# A helical minibinder against an MmcQ/YjbR family protein

The target is an MmcQ/YjbR family DNA-binding protein from Lactobacillaceae, or possibly one domain of it: MIMNVPMNKLGLEGTQEVWIIDLKLNPELIGLLQQKRGYFPAYHMNKEHWSSVILNDETDFAELKNLIDDSYQITNS

The starting design is an 88-residue minibinder: MSEKFKSKEKVFDGFEKILNNPSLSSEEKIDELEKILRKNLGVDEEKLKKDFKKNRKAVKKAKSKKEVKKILLIIVVEYTIIVLLLMN

The two are predicted to dock like this:
Amino acid sequence: MIMNVPMNKLGLEGTQEVWIIDLKLNPELIGLLQQKRGYFPAYHMNKEHWSSVILNDETDFAELKNLIDDSYQITNS
Amino acid sequence: MSEKFKSKEKVFDGFEKILNNPSLSSEEKIDELEKILRKNLGVDEEKLKKDFKKNRKAVKKAKSKKEVKKILLIIVVEYTIIVLLLMN
């Protein structure tokens, strides 16, 4: 789901709103992704199985398209 | 199933190439995105035109190049989800 949330809900400073997508992913991959800029423990979902990804001018679609596909497969399995 | 996955990958690769092409203006990127969707998805042409008229308006209203990039990314992510719904 794509949604607009205040930055402080992601553990960042400020109340500026940012667009995010919540992705269900393999927990091991979530641990690795949290080391990357723009990837966070999920805003409203189970943080062990979900990640929130910021959608902005710095987002790498090459990487994100594969994660969206993976999440779709996990969610619809 | 294998061919469906290959077809969606071509669309996603096309999205990536369009977004990252420094030779395209913002308006050209929107035009190329509409073209790729028209070619690869069996969507209603009039609905696609209406959606992309709205997308062009949003890009024109953008206040900065960073905002344009964000708008384009969101459009592409939304259509990535639609591609997965239609091609899986």

The site combines a target helix bearing F61, A62, K65, I68, D69 and Y72, a loop from L55 to D60, and strand residues I2, W19 and I21. Binder helix 1 runs along the target helix, with salt bridges to K65 and D69. Binder helix 4 stretches from the loop, past the strands, to target Y72.

Every structure and binding effect here is a model prediction, not an experimental finding. Each trial mutates the working design, the best binder up to that point.

## Along helices 1 and 4

Trial 1 combines K8->L, K70->Q and I81->P. K8 forms a salt bridge with target D69, K70 rests against target N56, and I81 grazes target I2, I21 and I68. Predicted binding is greatly reduced. Q70 hydrogen-bonds to the backbone of target L55, but the binder shifts, and both the K8 bridge and E16's bridge to target K65 disappear. A proline inside helix 4 is a plausible culprit, though its effect is not isolated.

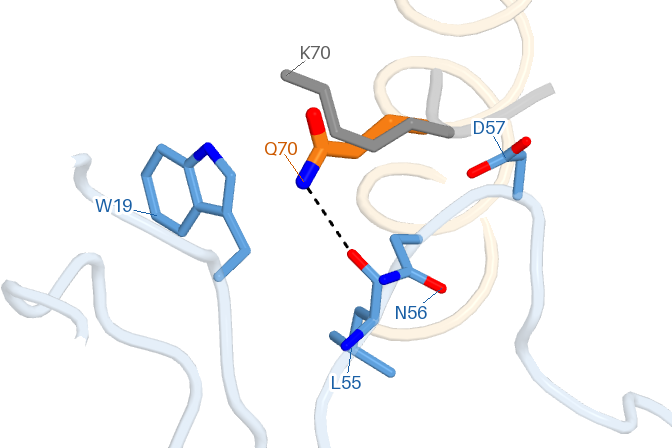
K70->Q near target W19, L55, N56 and D57, with the old side chain gray, the new one orange and target residues blue. The close-ups each come from a single predicted structure, whose polar contacts are dashed; the text goes by what most predictions agree on, which may be fewer bonds.

Trial 2, L85->F, replaces a leucine lying against target Y72. Predicted binding is unchanged, so the leucine stays. The phenylalanine only brushes Y72, suggesting that close packing here matters little.

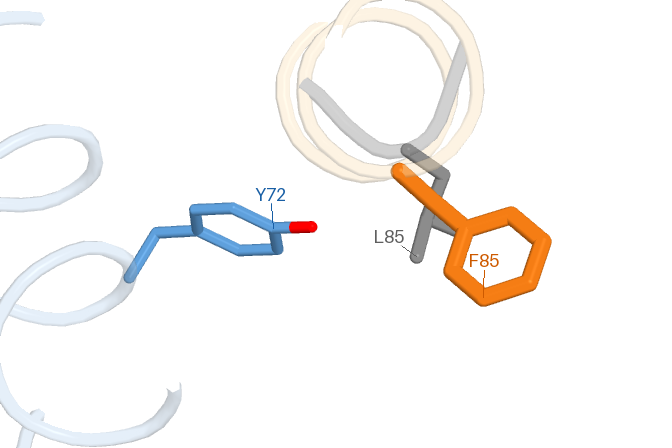
L85->F beside target Y72.

Trial 3 moves one residue back with L84->F, where leucine meets target I68, D69 and Y72. Computed binding goes down sharply. The ring keeps those neighbors, yet K8 and E16 lose their salt bridges to the target. The extra bulk probably pushes helix 1 out of position.

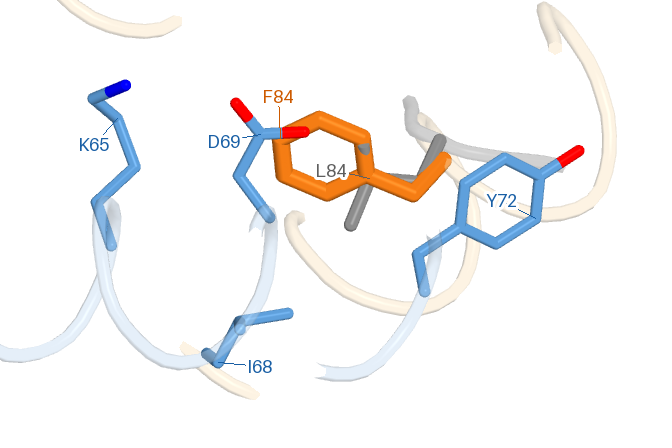
L84->F among target K65, I68, D69 and Y72.

## Around target F61 and K65

Trial 4 makes F12->W, F15->T and L19->A. F12 lies along target K65, while F15 and L19 contact target F61. The result is a large predicted loss, and the binder cannot be placed reliably. Stripping hydrophobic cover from F61 could be responsible, as could crowding by the tryptophan.

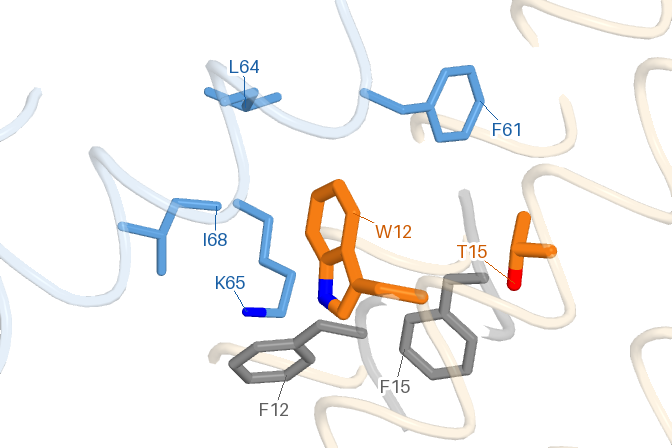
F12->W and F15->T with target F61, L64, K65 and I68.

In trial 5, D13->W replaces an aspartate that pairs with target K65. The variant underperforms badly in silico. It docks differently, and W13 finds no lasting partner on the target. The charge pair likely helps set the position of helix 1.

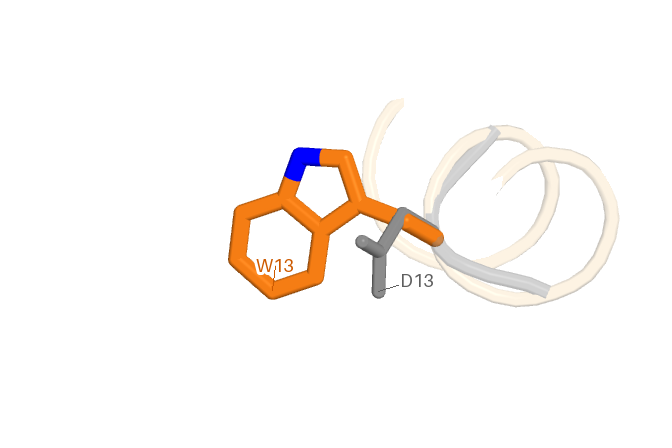
D13->W on superposed binders, with no target residue close enough to draw.

Trial 6 tests L73->F, at a leucine nestled among target L55, N56, T59 and F61. Predicted binding falls steeply, and no dependable binding mode emerges. This recess seems to fit a branched aliphatic side chain better than a broad, rigid ring.

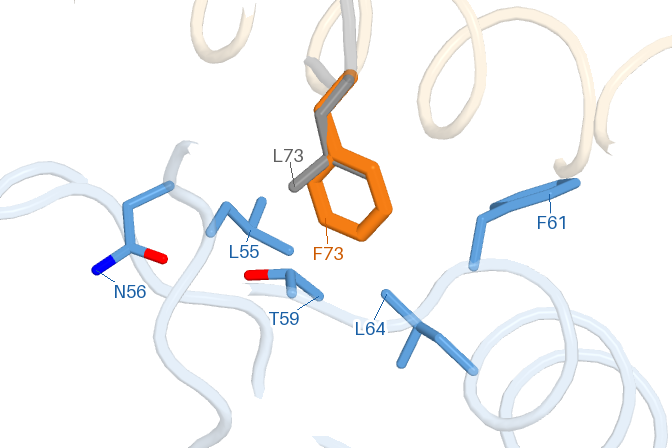
L73->F overlaid on the working design's pose, among target L55, N56, T59, F61 and L64.

## The target's loop and strands

Trial 7 is K70->R, at the lysine beside target N56. Computed binding holds level, and the mutation is not kept. Arginine reaches target W19 as well as N56, while L73 loses touch with target N56 and V77 with target L55. Either long, basic side chain appears acceptable here.

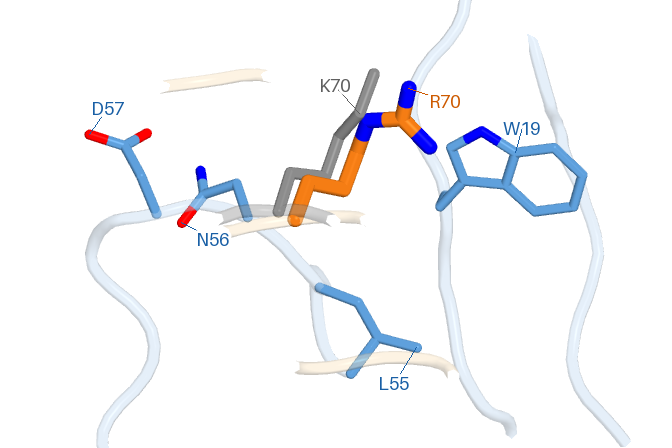
K70->R near target W19, L55, N56 and D57.

Trial 8 brings together K10->E, T80->I and I81->L. K10 has no regular target partner, T80 contacts target I68, and I81 skims target I2, I21 and I68. Predicted binding is unchanged, and the working design stands. E10 stays clear of the target, I80 meets target F61, and L81 settles against target I2 and I21. Contacts slip elsewhere, including that of F15 with target F61, perhaps offsetting the new packing.

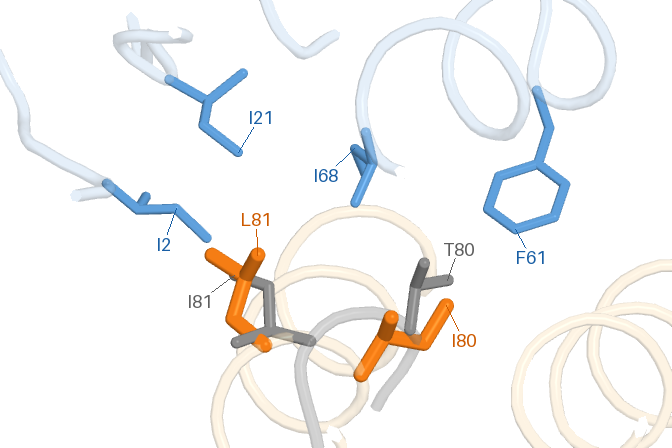
T80->I and I81->L with target I2, I21, F61 and I68.

## The target helix from A62 to Y72

Trial 9, E16->R, reverses the charge of a residue that touches target A62 and pairs with target K65. Computed binding drops heavily. The binder takes another orientation, leaving R16 in faint contact with target I2 and W19. Trading attraction to K65 for repulsion is the likely cause.

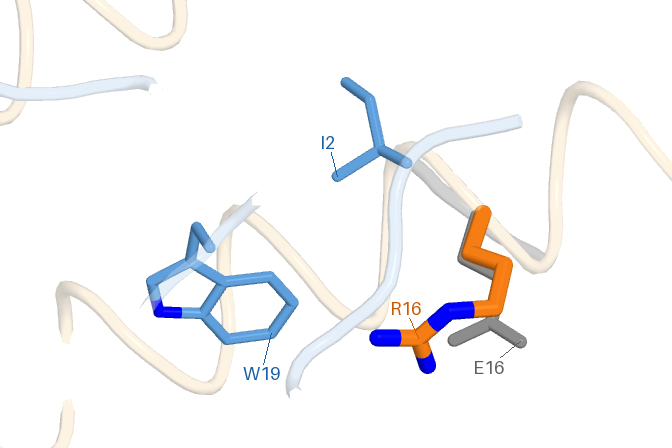
E16->R on superposed binders, near target I2 and W19.

Trial 10 changes the binder's C-terminal residue, which leans on target Y72, through N88->L. This brings a large predicted loss, with the placement of the binder left uncertain. Leucine is similar in size but lacks the amide, so polarity may matter here, although the Y72 contact alone does not explain the loss.

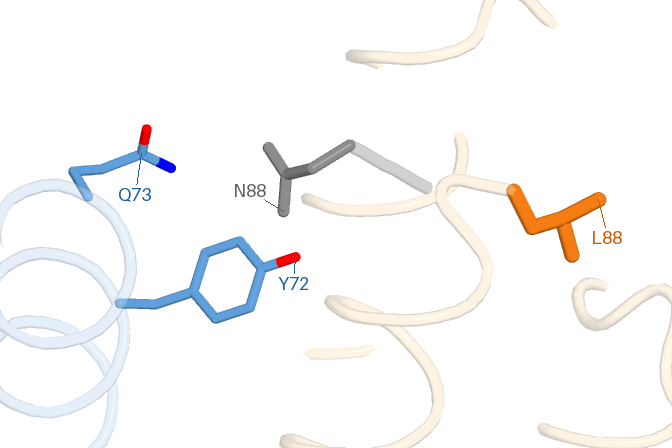
N88->L overlaid on the working design's pose, beside target Y72 and Q73.

Trial 11 introduces L85->K, again at the leucine against target Y72. Predicted binding is improved, and this becomes the working design. The lysine makes only glancing contact with Y72, much as phenylalanine did, so its contacts do not explain the gain. A charged side chain may simply suit this edge of the interface.

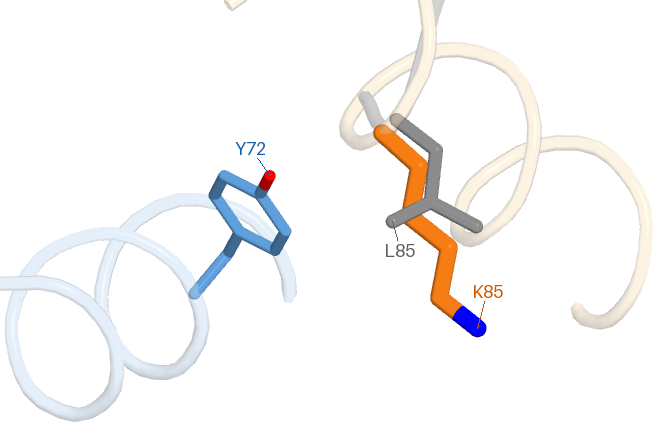
L85->K beside target Y72.

## The rim of the interface

Trial 12 tries K70->P at the contact with target N56. The variant underperforms in silico. Proline still touches N56, while L73 and V77 lose the same contacts they lost with arginine. Since arginine was tolerated, the cost more likely comes from proline disturbing the helix or from the missing charge.

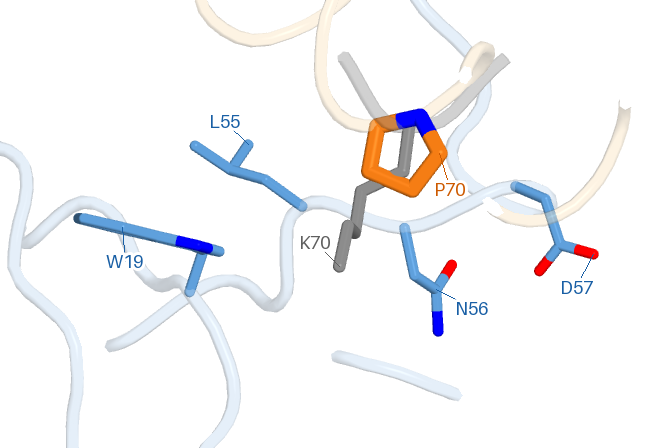
K70->P near target W19, L55, N56 and D57.

Trial 13 combines L19->Y, K70->R and N88->Q. L19 contacts target F61 and K70 target N56, while N88 lies against target Y72 and, in this working design, hydrogen-bonds to target Q73. There is no appreciable predicted change, and nothing is carried forward. Y19 keeps F61, R70 adds target W19, and Q88 keeps Y72 without the hydrogen bond. That bond therefore seems dispensable, at least in this combination.

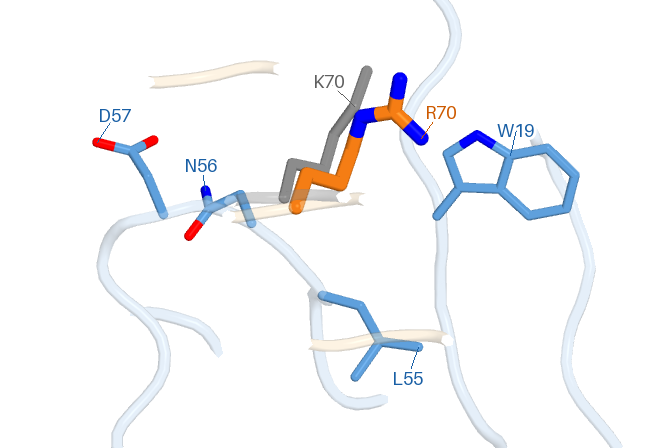
K70->R with target W19, L55, N56 and D57.

## Where the two helices meet the target

Trial 14 makes E16->Q, L84->M and N88->D. E16 touches target F61 and A62 and pairs with target K65, L84 meets target I68, D69 and Y72, and N88 engages target Y72 and Q73. Predicted binding is much reduced. The binder reorients, bringing Q16 to target I2 and M84 to target W19, N56 and D57. Losing the K65 salt bridge would fit trial 9, but the other mutations may contribute.

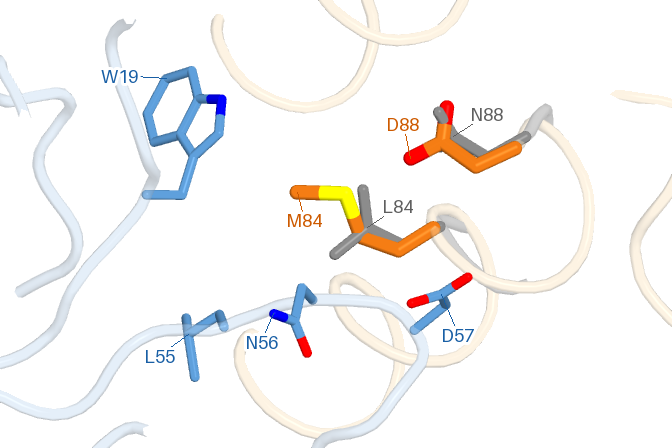
L84->M and N88->D on superposed binders, near target W19, L55, N56 and D57.

Trial 15 is V77->Y, at a valine enclosed by target I2, L55 and I68. Computed binding goes far down, and the model settles on no trustworthy arrangement. Tyrosine is probably too large for this hydrophobic hollow.

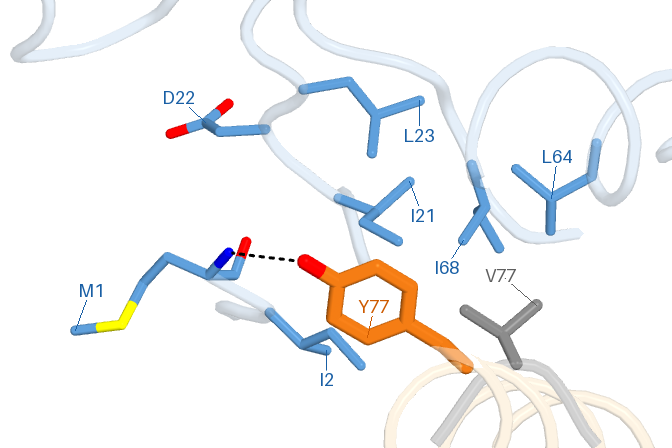
V77->Y among target I2, I21, L23, L64 and I68.

Trial 16 applies K66->H, V76->F and L84->Y. K66 touches target D57, V76 touches target F61, and L84 sits by target I68, D69 and Y72. The variant underperforms by a wide margin in silico. It binds in another orientation, with H66 at target Y72, F76 at target I2 and Y84 over the target loop. A ring at position 84 was already costly alone, though the blame here cannot be assigned.

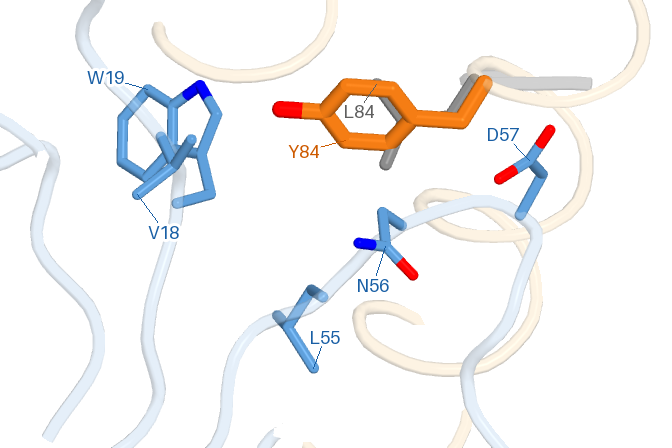
L84->Y on superposed binders, near target W19, L55, N56 and D57.

Trial 17 joins N20->Y, T80->S and L84->V. N20 makes no consistent target contact, T80 touches target I68, and L84 meets target I68, D69 and Y72. The outcome is a predicted gain, and all three mutations enter the working design. Y20 lies against target F61 and hydrogen-bonds to the backbone of target T59 and F61. V84 keeps the leucine's neighbors, while S80 makes only light contact. The new tyrosine contacts and the smaller side chains on helix 4 could both help, and their contributions cannot be separated.

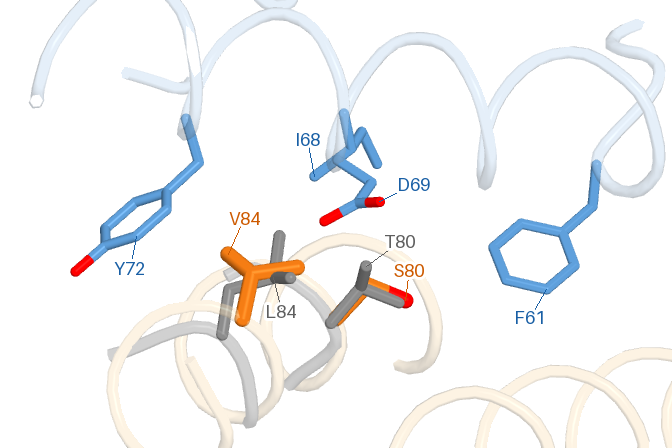
T80->S and L84->V with target F61, I68, D69 and Y72.

Trial 18, F12->H, alters the ring lying along target K65. Predicted binding is strongly reduced. The binder docks another way, with H12 hydrogen-bonded to target W19. The smaller, more polar ring is presumably a poorer cover for the lysine's aliphatic stem.

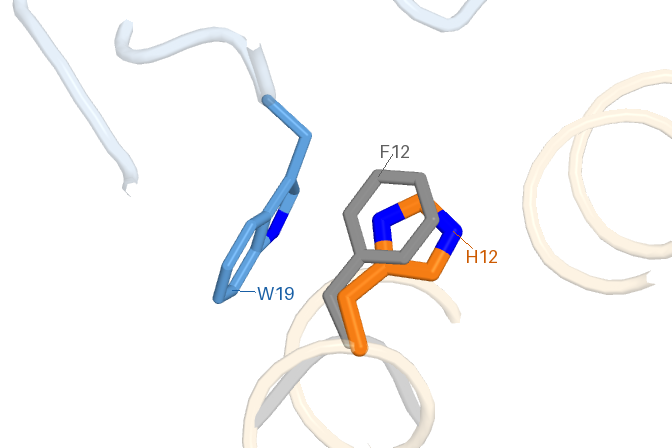
F12->H on superposed binders, beside target W19.

Trial 19 combines Y20->V, K66->H and V77->Y. Y20 engages target T59 and F61, K66 touches target D57, and V77 contacts target I2 and L55. A large predicted loss follows, with no reliable model of the complex. V77->Y was enough for a similar result in trial 15, so this says little about the other positions.

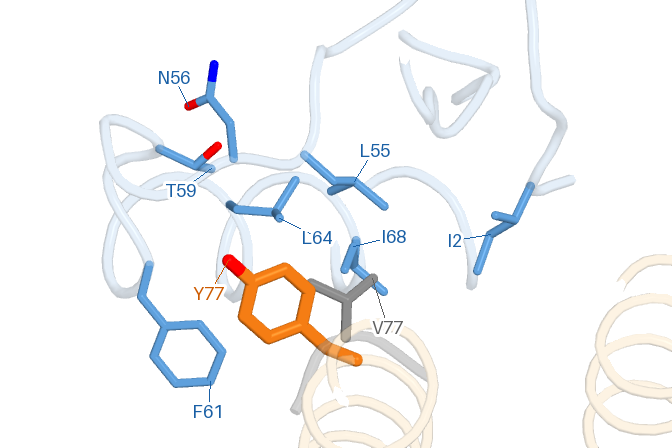
V77->Y among target I2, L55, N56, T59, F61, L64 and I68.

## What this target wants from a binder

The best design comes from trial 17 and carries N20->Y, T80->S, L84->V and L85->K. It far outperforms the starting design in silico, and its interface is predicted with confidence.

Its sequence is: MSEKFKSKEKVFDGFEKILYNPSLSSEEKIDELEKILRKNLGVDEEKLKKDFKKNRKAVKKAKSKKEVKKILLIIVVEYSIIVVKLMN

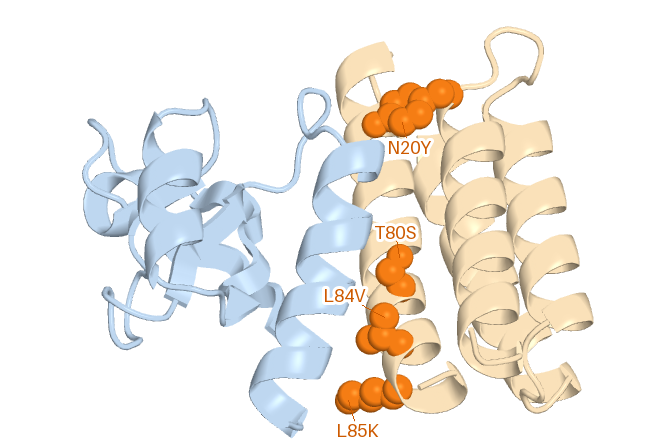
The final complex, with the target pale blue, the binder pale orange and side chains that differ from the start as orange spheres.

On binder helix 1, the predictions favor acidic residues at 13 and 16 to pair with target K65, and phenylalanine at 12 to lie along it. F15, L19 and Y20 gather around target F61, with Y20 adding hydrogen bonds to the target backbone, while K8 pairs with target D69. These last four binder positions were changed only in combinations, so their individual roles are less certain.

On helix 4, the predictions favor compact aliphatic side chains: leucine at 73 by the target loop, valine at 77 against target I2 and L55, and valine or leucine at 84 by target I68 and Y72. The edges suit polar residues, with lysine or arginine at 70, lysine at 85 and an amide at 88.

The modelled losses argue against aromatic rings at 73, 77 and 84, proline within helix 4, leucine at 88, and giving up either acidic partner of target K65.